A protein surface that mixes charged and oily side chains poses a double problem: a binder must repay the charges for the water they lose while also fitting closely against the hydrocarbon. The site considered here, on the bacterial addiction module toxin RelE, was such a surface, with arginines and leucines spread over strands, loops and helices.

The target sequence: MTYRILYTEEAARRIGKLDKAVKERVGKAIKKLSEQPELGKRLTGLLSDRWSYRVGDWRILYKVKKNEVLILILTVGHRREVYDL

The starting antibody Fv: VH: QVQLQQSGPRLVRPSQTLSLTCAISGDSISTEENLWSWIRQSPSRGLEWLGRTAWDDEWMNKYAVSVESRITVNPDTSRNQFTLQLNSVTPEDTALYYCARAVSWSPDLIIFEYWGQGTLVTVSS VL: QSALTQPASVSGSPGQSITISCTGTSSDVGRYKYVHWYQQHPDKAPKVLLYEVSKRASGVSSRFSGSKSGNTASLTISGLQAEDQADYHCQSALSSRRIVFGGGTKLTVL

Computed backbone of the complex, before any changes:
């Protein structure tokens, strides 16, 4: 079963700003998630309706809507942006 | 459910090191995505974030610029706790200190979900 | 001085609606994109009330609502009750090292 992928405006903007090599890796990761949405790690606490998937030093944040067979990509971020600043 | 229990001295002399401990129950300190944080509160500055440690393939620390030269936040995985050390304290470091567990997934989003009970630390001769 | 400015105090009578503002000052790029709100009763730790501007934490009454316009976030409490008397803090992040709280607002229920 392949999930439909939708992007928030923020996710589309951030993905569009990625350099070509990173964008291709993120795209392949999103394709994997469309086929196996639970490959990521579910967040805990307030954000437990969200999942995170690691792609090298990058993270894809997303929601899985099983009843709609849908993945909503919320954003993409670099782990160094979270930890280096 | 997650609970944070603080301990440590309540009176510290100027120029000494302030040390506080936050014990974690209902969660593991080694859980990724969680930021184990210290926040203080004073009448003059309100709530002030000090720093945090987090596990992401290694222990990674971030500190507020205002205290970065004096602060250390250390994990203790064997005791499931983390500590604050603030060196060279002055009376301006007198405050109510909180530990907190935060969640974050981008630099512009951090939410402090669970808080310790608070420890009032007085810095005085 | 906090980079997020809140009124020092607000008051209202039971049943009324009140609004607490949280306005970014000019320090860095105006990027208080995500604003969170904490409620703090006397002698208690803060407790998350709203997150990501308008989302309520688990168990928080629908009487609490949040919004943001430009550089100002707002917390609105409708149907004010005595137990709403507390300090309210807004919080945002400009970077992983610049986590900012507002100065706090003391709400008095008359």
């Amino acid at each position: 079963m392949t999930y439909r992928i939708l992007y928030t405006e923020e996710a589309a903007r951030r993905i569009g700003k990625l350099d070509k090599a990173v964008k291709e890796r993120v795209g392949k990761a999103i394709k994997k998630l469309s086929e196996q949405p639970e490959l990521g790690k579910r967040l805990t606490g307030l954000l437990s309706d969200r999942w995170s998937y690691r792609v090298g030093d990058w993270r894809i944040l997303y929601k899985v809507k099983k009843n709609e067979v849908l993945i909503l990509i919320l954003t993409v971020g670099h782990r160094r942006e979270v930890y280096d600043l | 459910q997650v609970q944070l229990q603080q301990s440590g001295p309540r009176l510290v002399r100027p120029s000494q090191t302030l040390s506080l401990t936050c014990a974690i129950s209902g969660d593991s300190i080694s859980t990724e995505e969680n930021l184990w944080s210290w926040i203080r509160q004073s009448p003059s500055r309100g709530l002030e974030w000090l720093g945090r440690t987090a596990w992401d393939d290694e222990w990674m620390n971030k500190y507020a610029v205002s205290v970065e030269s004096r602060i250390t936040v250390n994990p203790d995985t064997s005791r499931n706790q983390f500590t604050l050390q603030l060196n060279s304290v002055t009376p301006e470091d007198t405050a109510l200190y909180y530990c907190a567990r935060a969640v974050s997934w981008s630099p512009d989003l951090i939410i402090f979900e669970y808080w310790g009970q608070g420890t009032l630390v007085t810095v005085s001769s | 001085q906090s980079a997020l400015t809140q009124p020092a105090s607000v008051s209202g009578s039971p049943g009324q609606s009140i609004t607490i503002s949280c306005t970014g000052t000019s320090s860095d790029v105006g990027r208080y994109k995500y604003v969170h709100w904490y409620q703090q009763h006397p002698d208690k730790a803060p407790k998350v009330l709203l997150y990501e501007v308008s989302k309520r934490a688990s168990g928080v009454s629908s009487r609490f609502s949040g919004s943001k316009s430009g550089n100002t976030a707002s917390l609105t409490i409708s149907g004010l009750q005595a137990e709403d008397q507390a300090d309210y803090h807004c919080q945002s992040a400009l970077s992983s090292r610049r986590i900012v709280f507002g100065g706090g607002t003391k709400l008095t229920v008359l």

All structures and outcomes were computed, with no measured affinities behind them. Numbering is sequential along each chain; antibody residues carry VH or VL, and residues without a prefix belong to RelE. Each step tested a swap against the parent sequence, the best design up to that point.

The first step was VH D57N, at a CDR-H2 aspartate that formed a salt bridge with R54. Predicted affinity was essentially unchanged, and the aspartate stayed. The neutral asparagine only grazed R54, while VH W105 gained packing against S52 and R59, which may have offset the lost charge pair.

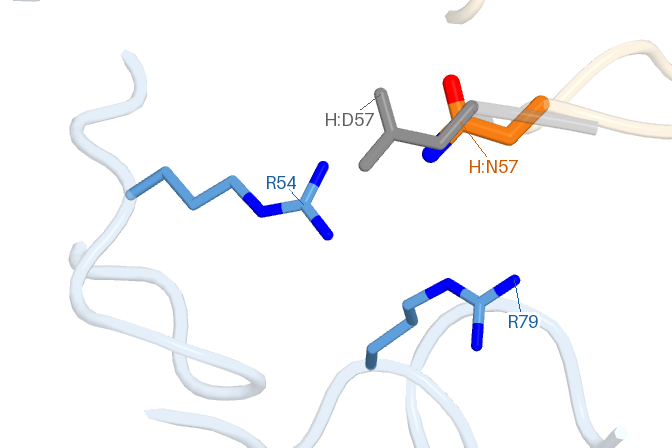
VH D57N near R54 and R79, with the old side chain gray, the new one orange and target residues blue. Each close-up shows one of several predicted models, with close polar atoms joined by dashes; some don't hold up in repeat predictions, and the text doesn't count them.

In CDR-H1, VH E33H replaced a glutamate that rested against L43. This swap was expected to enhance affinity and entered the parent sequence. Histidine kept the L43 contact, packed and hydrogen-bonded with S52, and made a backbone hydrogen bond to Y83. Nearby, VH N34 bonded to T44 and VH L35 and VH A54 met Y83, although VH D56 lost its salt bridge to R79. A ring able to both pack and hydrogen-bond probably suited this partly polar patch.

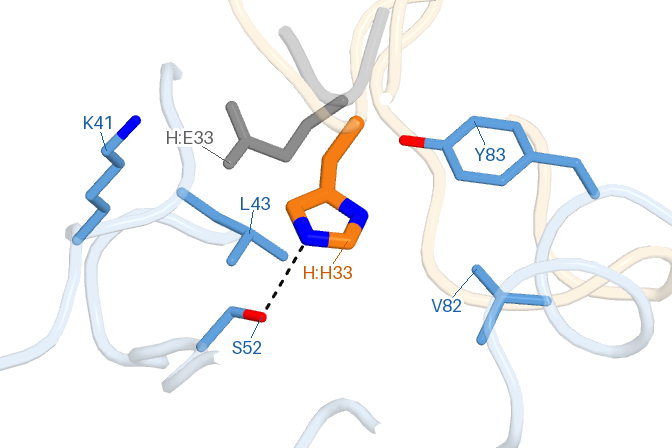
VH E33H with K41, L43, S52, V82 and Y83.

VH P107V changed a CDR-H3 proline lying against D84. With no clear shift in modelled affinity, the swap was set aside. Valine touched D84 too, suggesting that either small nonpolar residue could serve, and contacts elsewhere were both gained and lost.

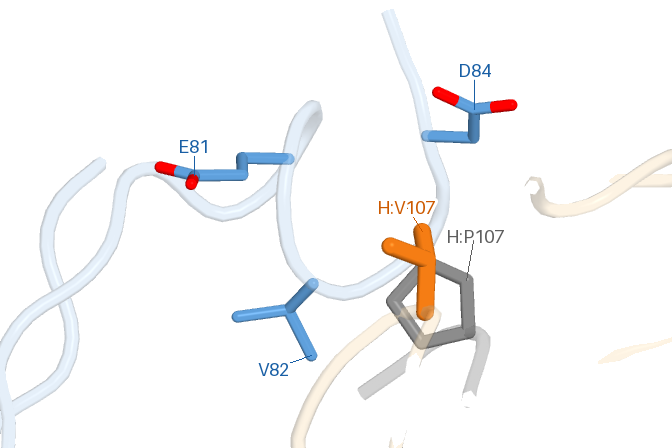
VH P107V beside E81, V82 and D84.

VH P107D put a charge in place of the same proline next to D84. The prediction was again neutral, so proline remained. Aspartate scarcely reached E81 and V82. Several contacts with Y83 disappeared while salt bridges formed elsewhere to E10, K41 and R79, perhaps an even trade.

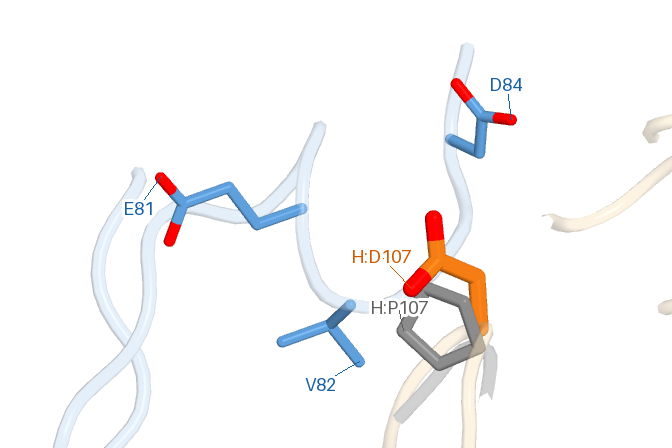
VH P107D beside E81, V82 and D84.

On the other chain, VL Y51L altered a framework tyrosine packed against L46. It was expected to reduce affinity and was dropped. Leucine still met L46, but its branched shape may have covered that residue less well than a flat ring. Elsewhere, VH D57 lost its salt bridge to R59, and VL K55 gained one to D49.

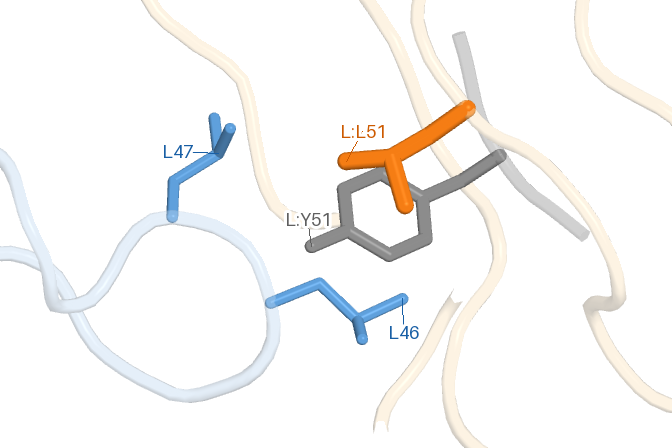
VL Y51L with L46 and L47.

VH H33V exchanged the histidine that touched L43 and hydrogen-bonded with S52 and Y83. Predicted affinity fell, and histidine was retained. Valine packed against L43 and Y83 but made neither hydrogen bond, suggesting that nonpolar contact alone was insufficient here.

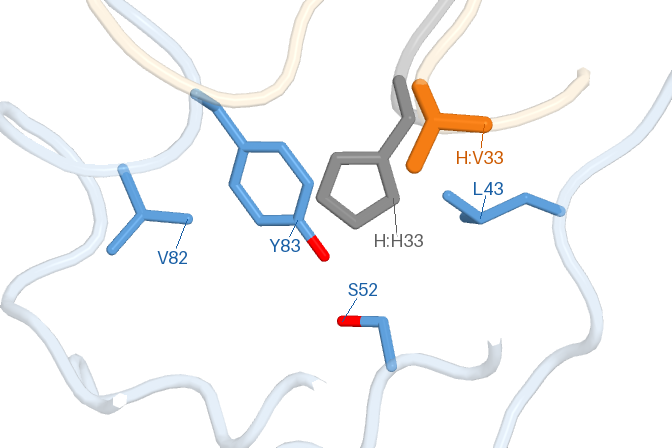
VH H33V among L43, S52, V82 and Y83.

Next door, VH N34V replaced an asparagine hydrogen-bonded to T44. The change was expected to enhance affinity and was carried forward. Valine only brushed T44; a salt bridge appeared between VL K33 and E10, and VH D56 lost a hydrogen bond to Y83. These contacts did not readily explain the gain.

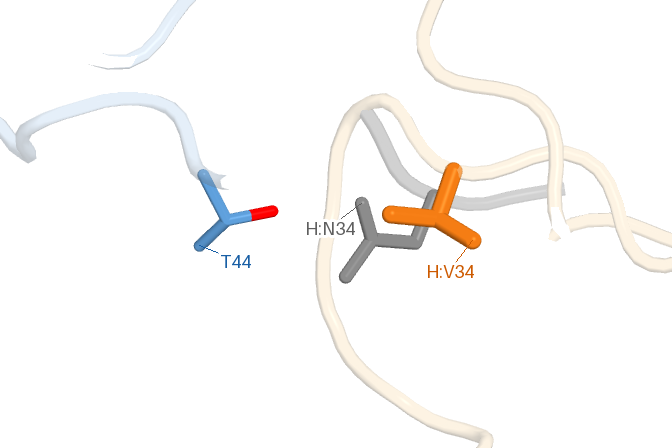
VH N34V next to T44.

VH W55L shrank a CDR-H2 tryptophan that had only glancing contact with Y83. Computed affinity held about level, and the parent sequence stood. Leucine was similarly remote from Y83, so this position probably contributed little directly. R79 traded its salt bridge with VH E58 for one with VH D56.

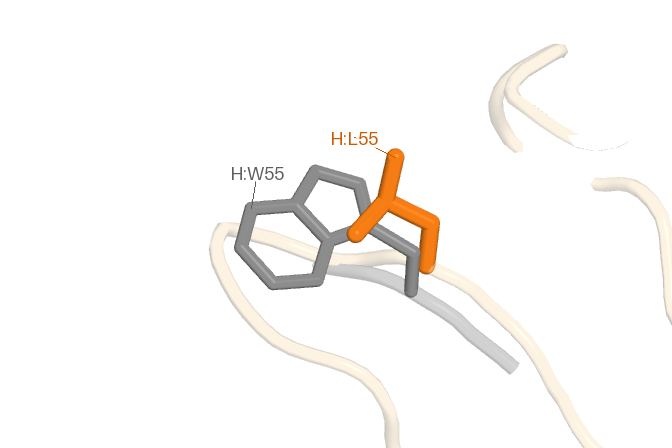
VH W55L, with no target residue close enough to be drawn.

VH H33I returned to the histidine contacting L43, S52 and Y83. Isoleucine was expected to reduce affinity and was not adopted. It preserved the L43 packing and the backbone bond to Y83 but lost both packing and hydrogen bonding with S52. As no other contacts changed, S52 looked like an important part of histidine's advantage.

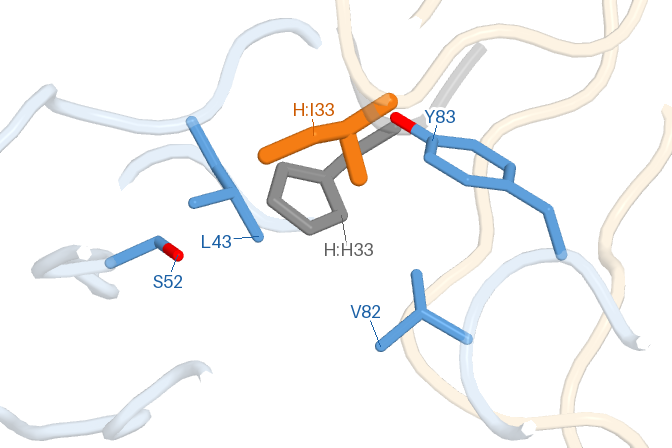
VH H33I among L43, S52, V82 and Y83.

VH W105G removed a CDR-H3 side chain that lay against R59, L61, T75 and V82. Predicted affinity rose, and glycine joined the parent sequence. It made only faint contact with L43, L47, L61 and T75, but VH M60 now packed against R80 and VH K62 paired with D84. Some contacts with Y83 were lost, including the backbone bond from VH H33, though that histidine now packed against L61 and Y83. Less bulk or a more flexible loop may have let the interface settle differently. A residue with many contacts is not necessarily the best fit.

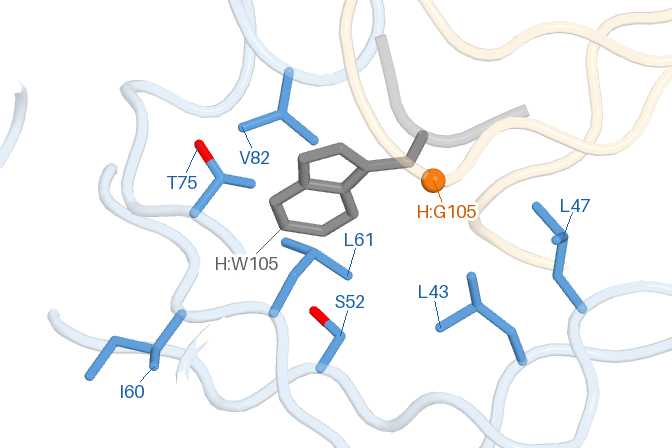
VH W105G with L43, L47, S52, I60, L61, T75 and V82.

VH S104G trimmed the adjacent serine, which only skimmed L43 and L47. The swap was expected to reduce affinity, so serine stayed. Glycine had the same marginal contacts, which left the result unexplained. Possibly two consecutive glycines made the loop too costly to order on binding.

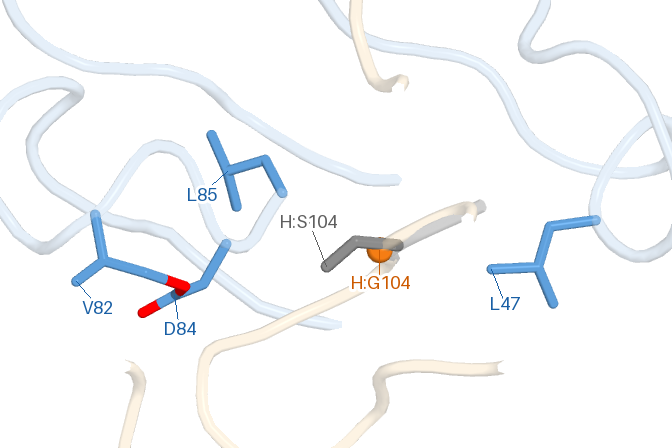
VH S104G near L47, V82, D84 and L85.

VH S104Y enlarged that same serine at the edge of L43 and L47. Little changed in predicted affinity, and the swap was not kept. Tyrosine packed against V82, while VL S96 also met V82 and hydrogen-bonded to its backbone. The added contacts may merely have repaid the cost of accommodating the ring.

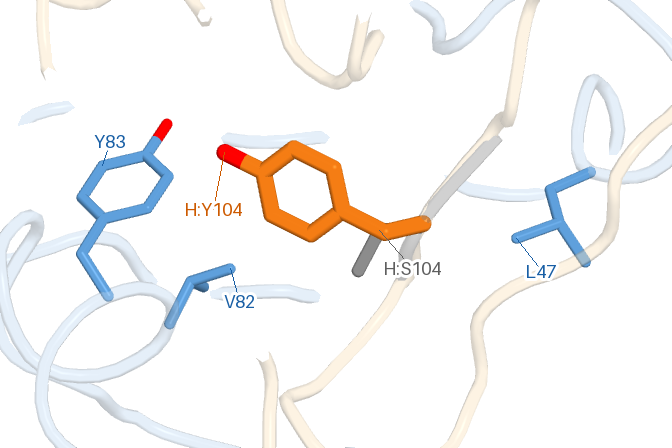
VH S104Y near L47, V82 and Y83.

VH H33E put glutamate in place of the histidine, which by now packed against L43, S52, L61 and Y83 and hydrogen-bonded to S52 and Y83. Modelled affinity declined, leaving the parent sequence intact. Glutamate still touched L43 and S52 but lost the other packing and both hydrogen bonds, and VH D57 lost its bridge to R59. Simply reaching S52 was apparently not enough.

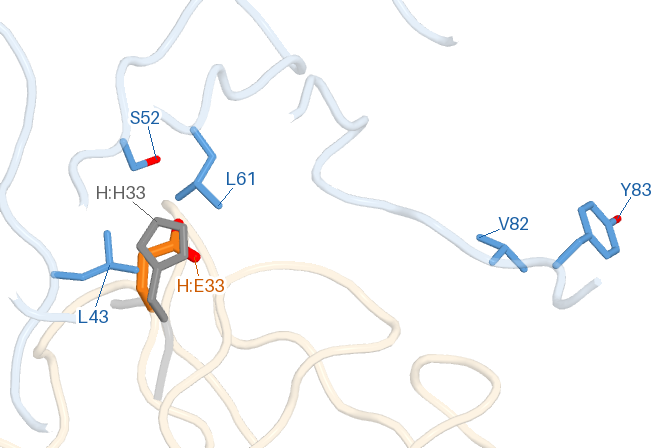
VH H33E among L43, S52, L61, V82 and Y83.

VH S106D added a charge at a CDR-H3 serine that hardly reached T75. It was expected to leave affinity much the same and was not carried forward. Aspartate stayed on the fringe of T75 and V82, probably gaining little because it found no positive partner.

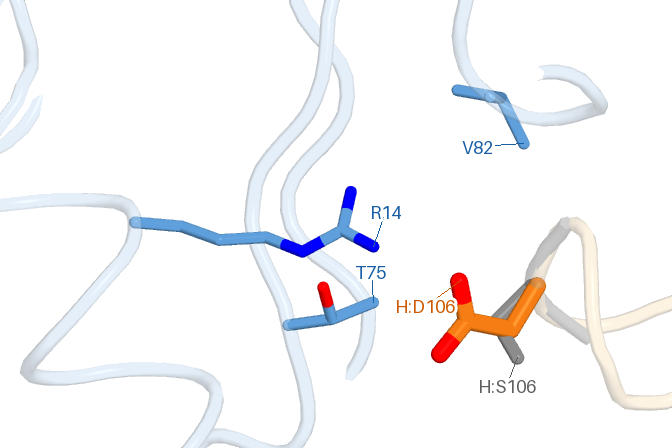
VH S106D near R14, T75 and V82.

VH I111F replaced a CDR-H3 isoleucine nestled against L47. Phenylalanine was expected to reduce affinity, and isoleucine was kept. The ring reached both L46 and L47, but VL V48 lost its contact with L46, and VH D57 came close to the like-charged D57 of RelE. The larger side chain may have crowded out a useful neighbour.

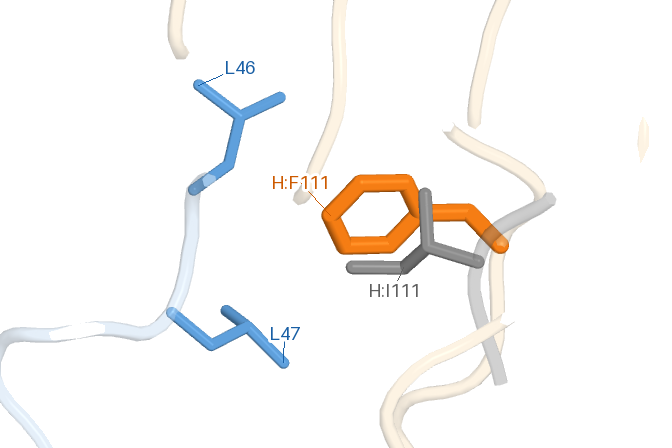
VH I111F with L46 and L47.

The best design of the series carried VH E33H/N34V/W105G with VL unchanged, a combination expected to enhance affinity greatly over the start.

Its sequence: VH: QVQLQQSGPRLVRPSQTLSLTCAISGDSISTEHVLWSWIRQSPSRGLEWLGRTAWDDEWMNKYAVSVESRITVNPDTSRNQFTLQLNSVTPEDTALYYCARAVSGSPDLIIFEYWGQGTLVTVSS VL: QSALTQPASVSGSPGQSITISCTGTSSDVGRYKYVHWYQQHPDKAPKVLLYEVSKRASGVSSRFSGSKSGNTASLTISGLQAEDQADYHCQSALSSRRIVFGGGTKLTVL

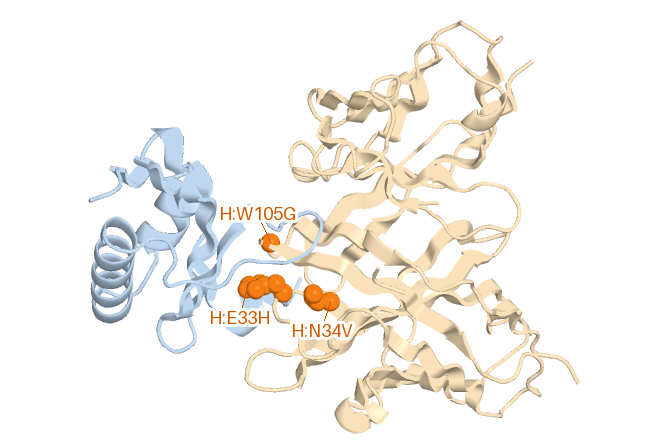
The whole final complex, with RelE pale blue, the antibody pale orange and side chains that differ from the start as orange spheres.

For this RelE surface, the predictions favored acidic residues opposite the arginines and well-fitted nonpolar ones around the leucines. In the confidently modelled final interface, VH E32, VH D56, VH D57 and VH E58 between them paired with R54, R59, R79 and R80, while VL E52 paired with R50 and VH K62 with D84. VH V103, VH L109 and VH I111 covered L47, and VL V48, VL Y51 and VH E113 surrounded L46. Most of these positions were never varied, so their roles rested on the structure alone.

Among the positions tested, the best-supported preference was for histidine at VH 33, combining packing with a hydrogen bond to S52. The predictions also favored valine over asparagine at VH 34 and glycine over tryptophan at VH 105. They argued against valine, isoleucine or glutamate at VH 33, leucine in place of the aromatic ring at VL 51, a bulkier phenylalanine at VH 111, and a second glycine at VH 104. The swaps tried at VH 55, VH 57, VH 106 and VH 107, like tyrosine at VH 104, were tolerated without predicted benefit.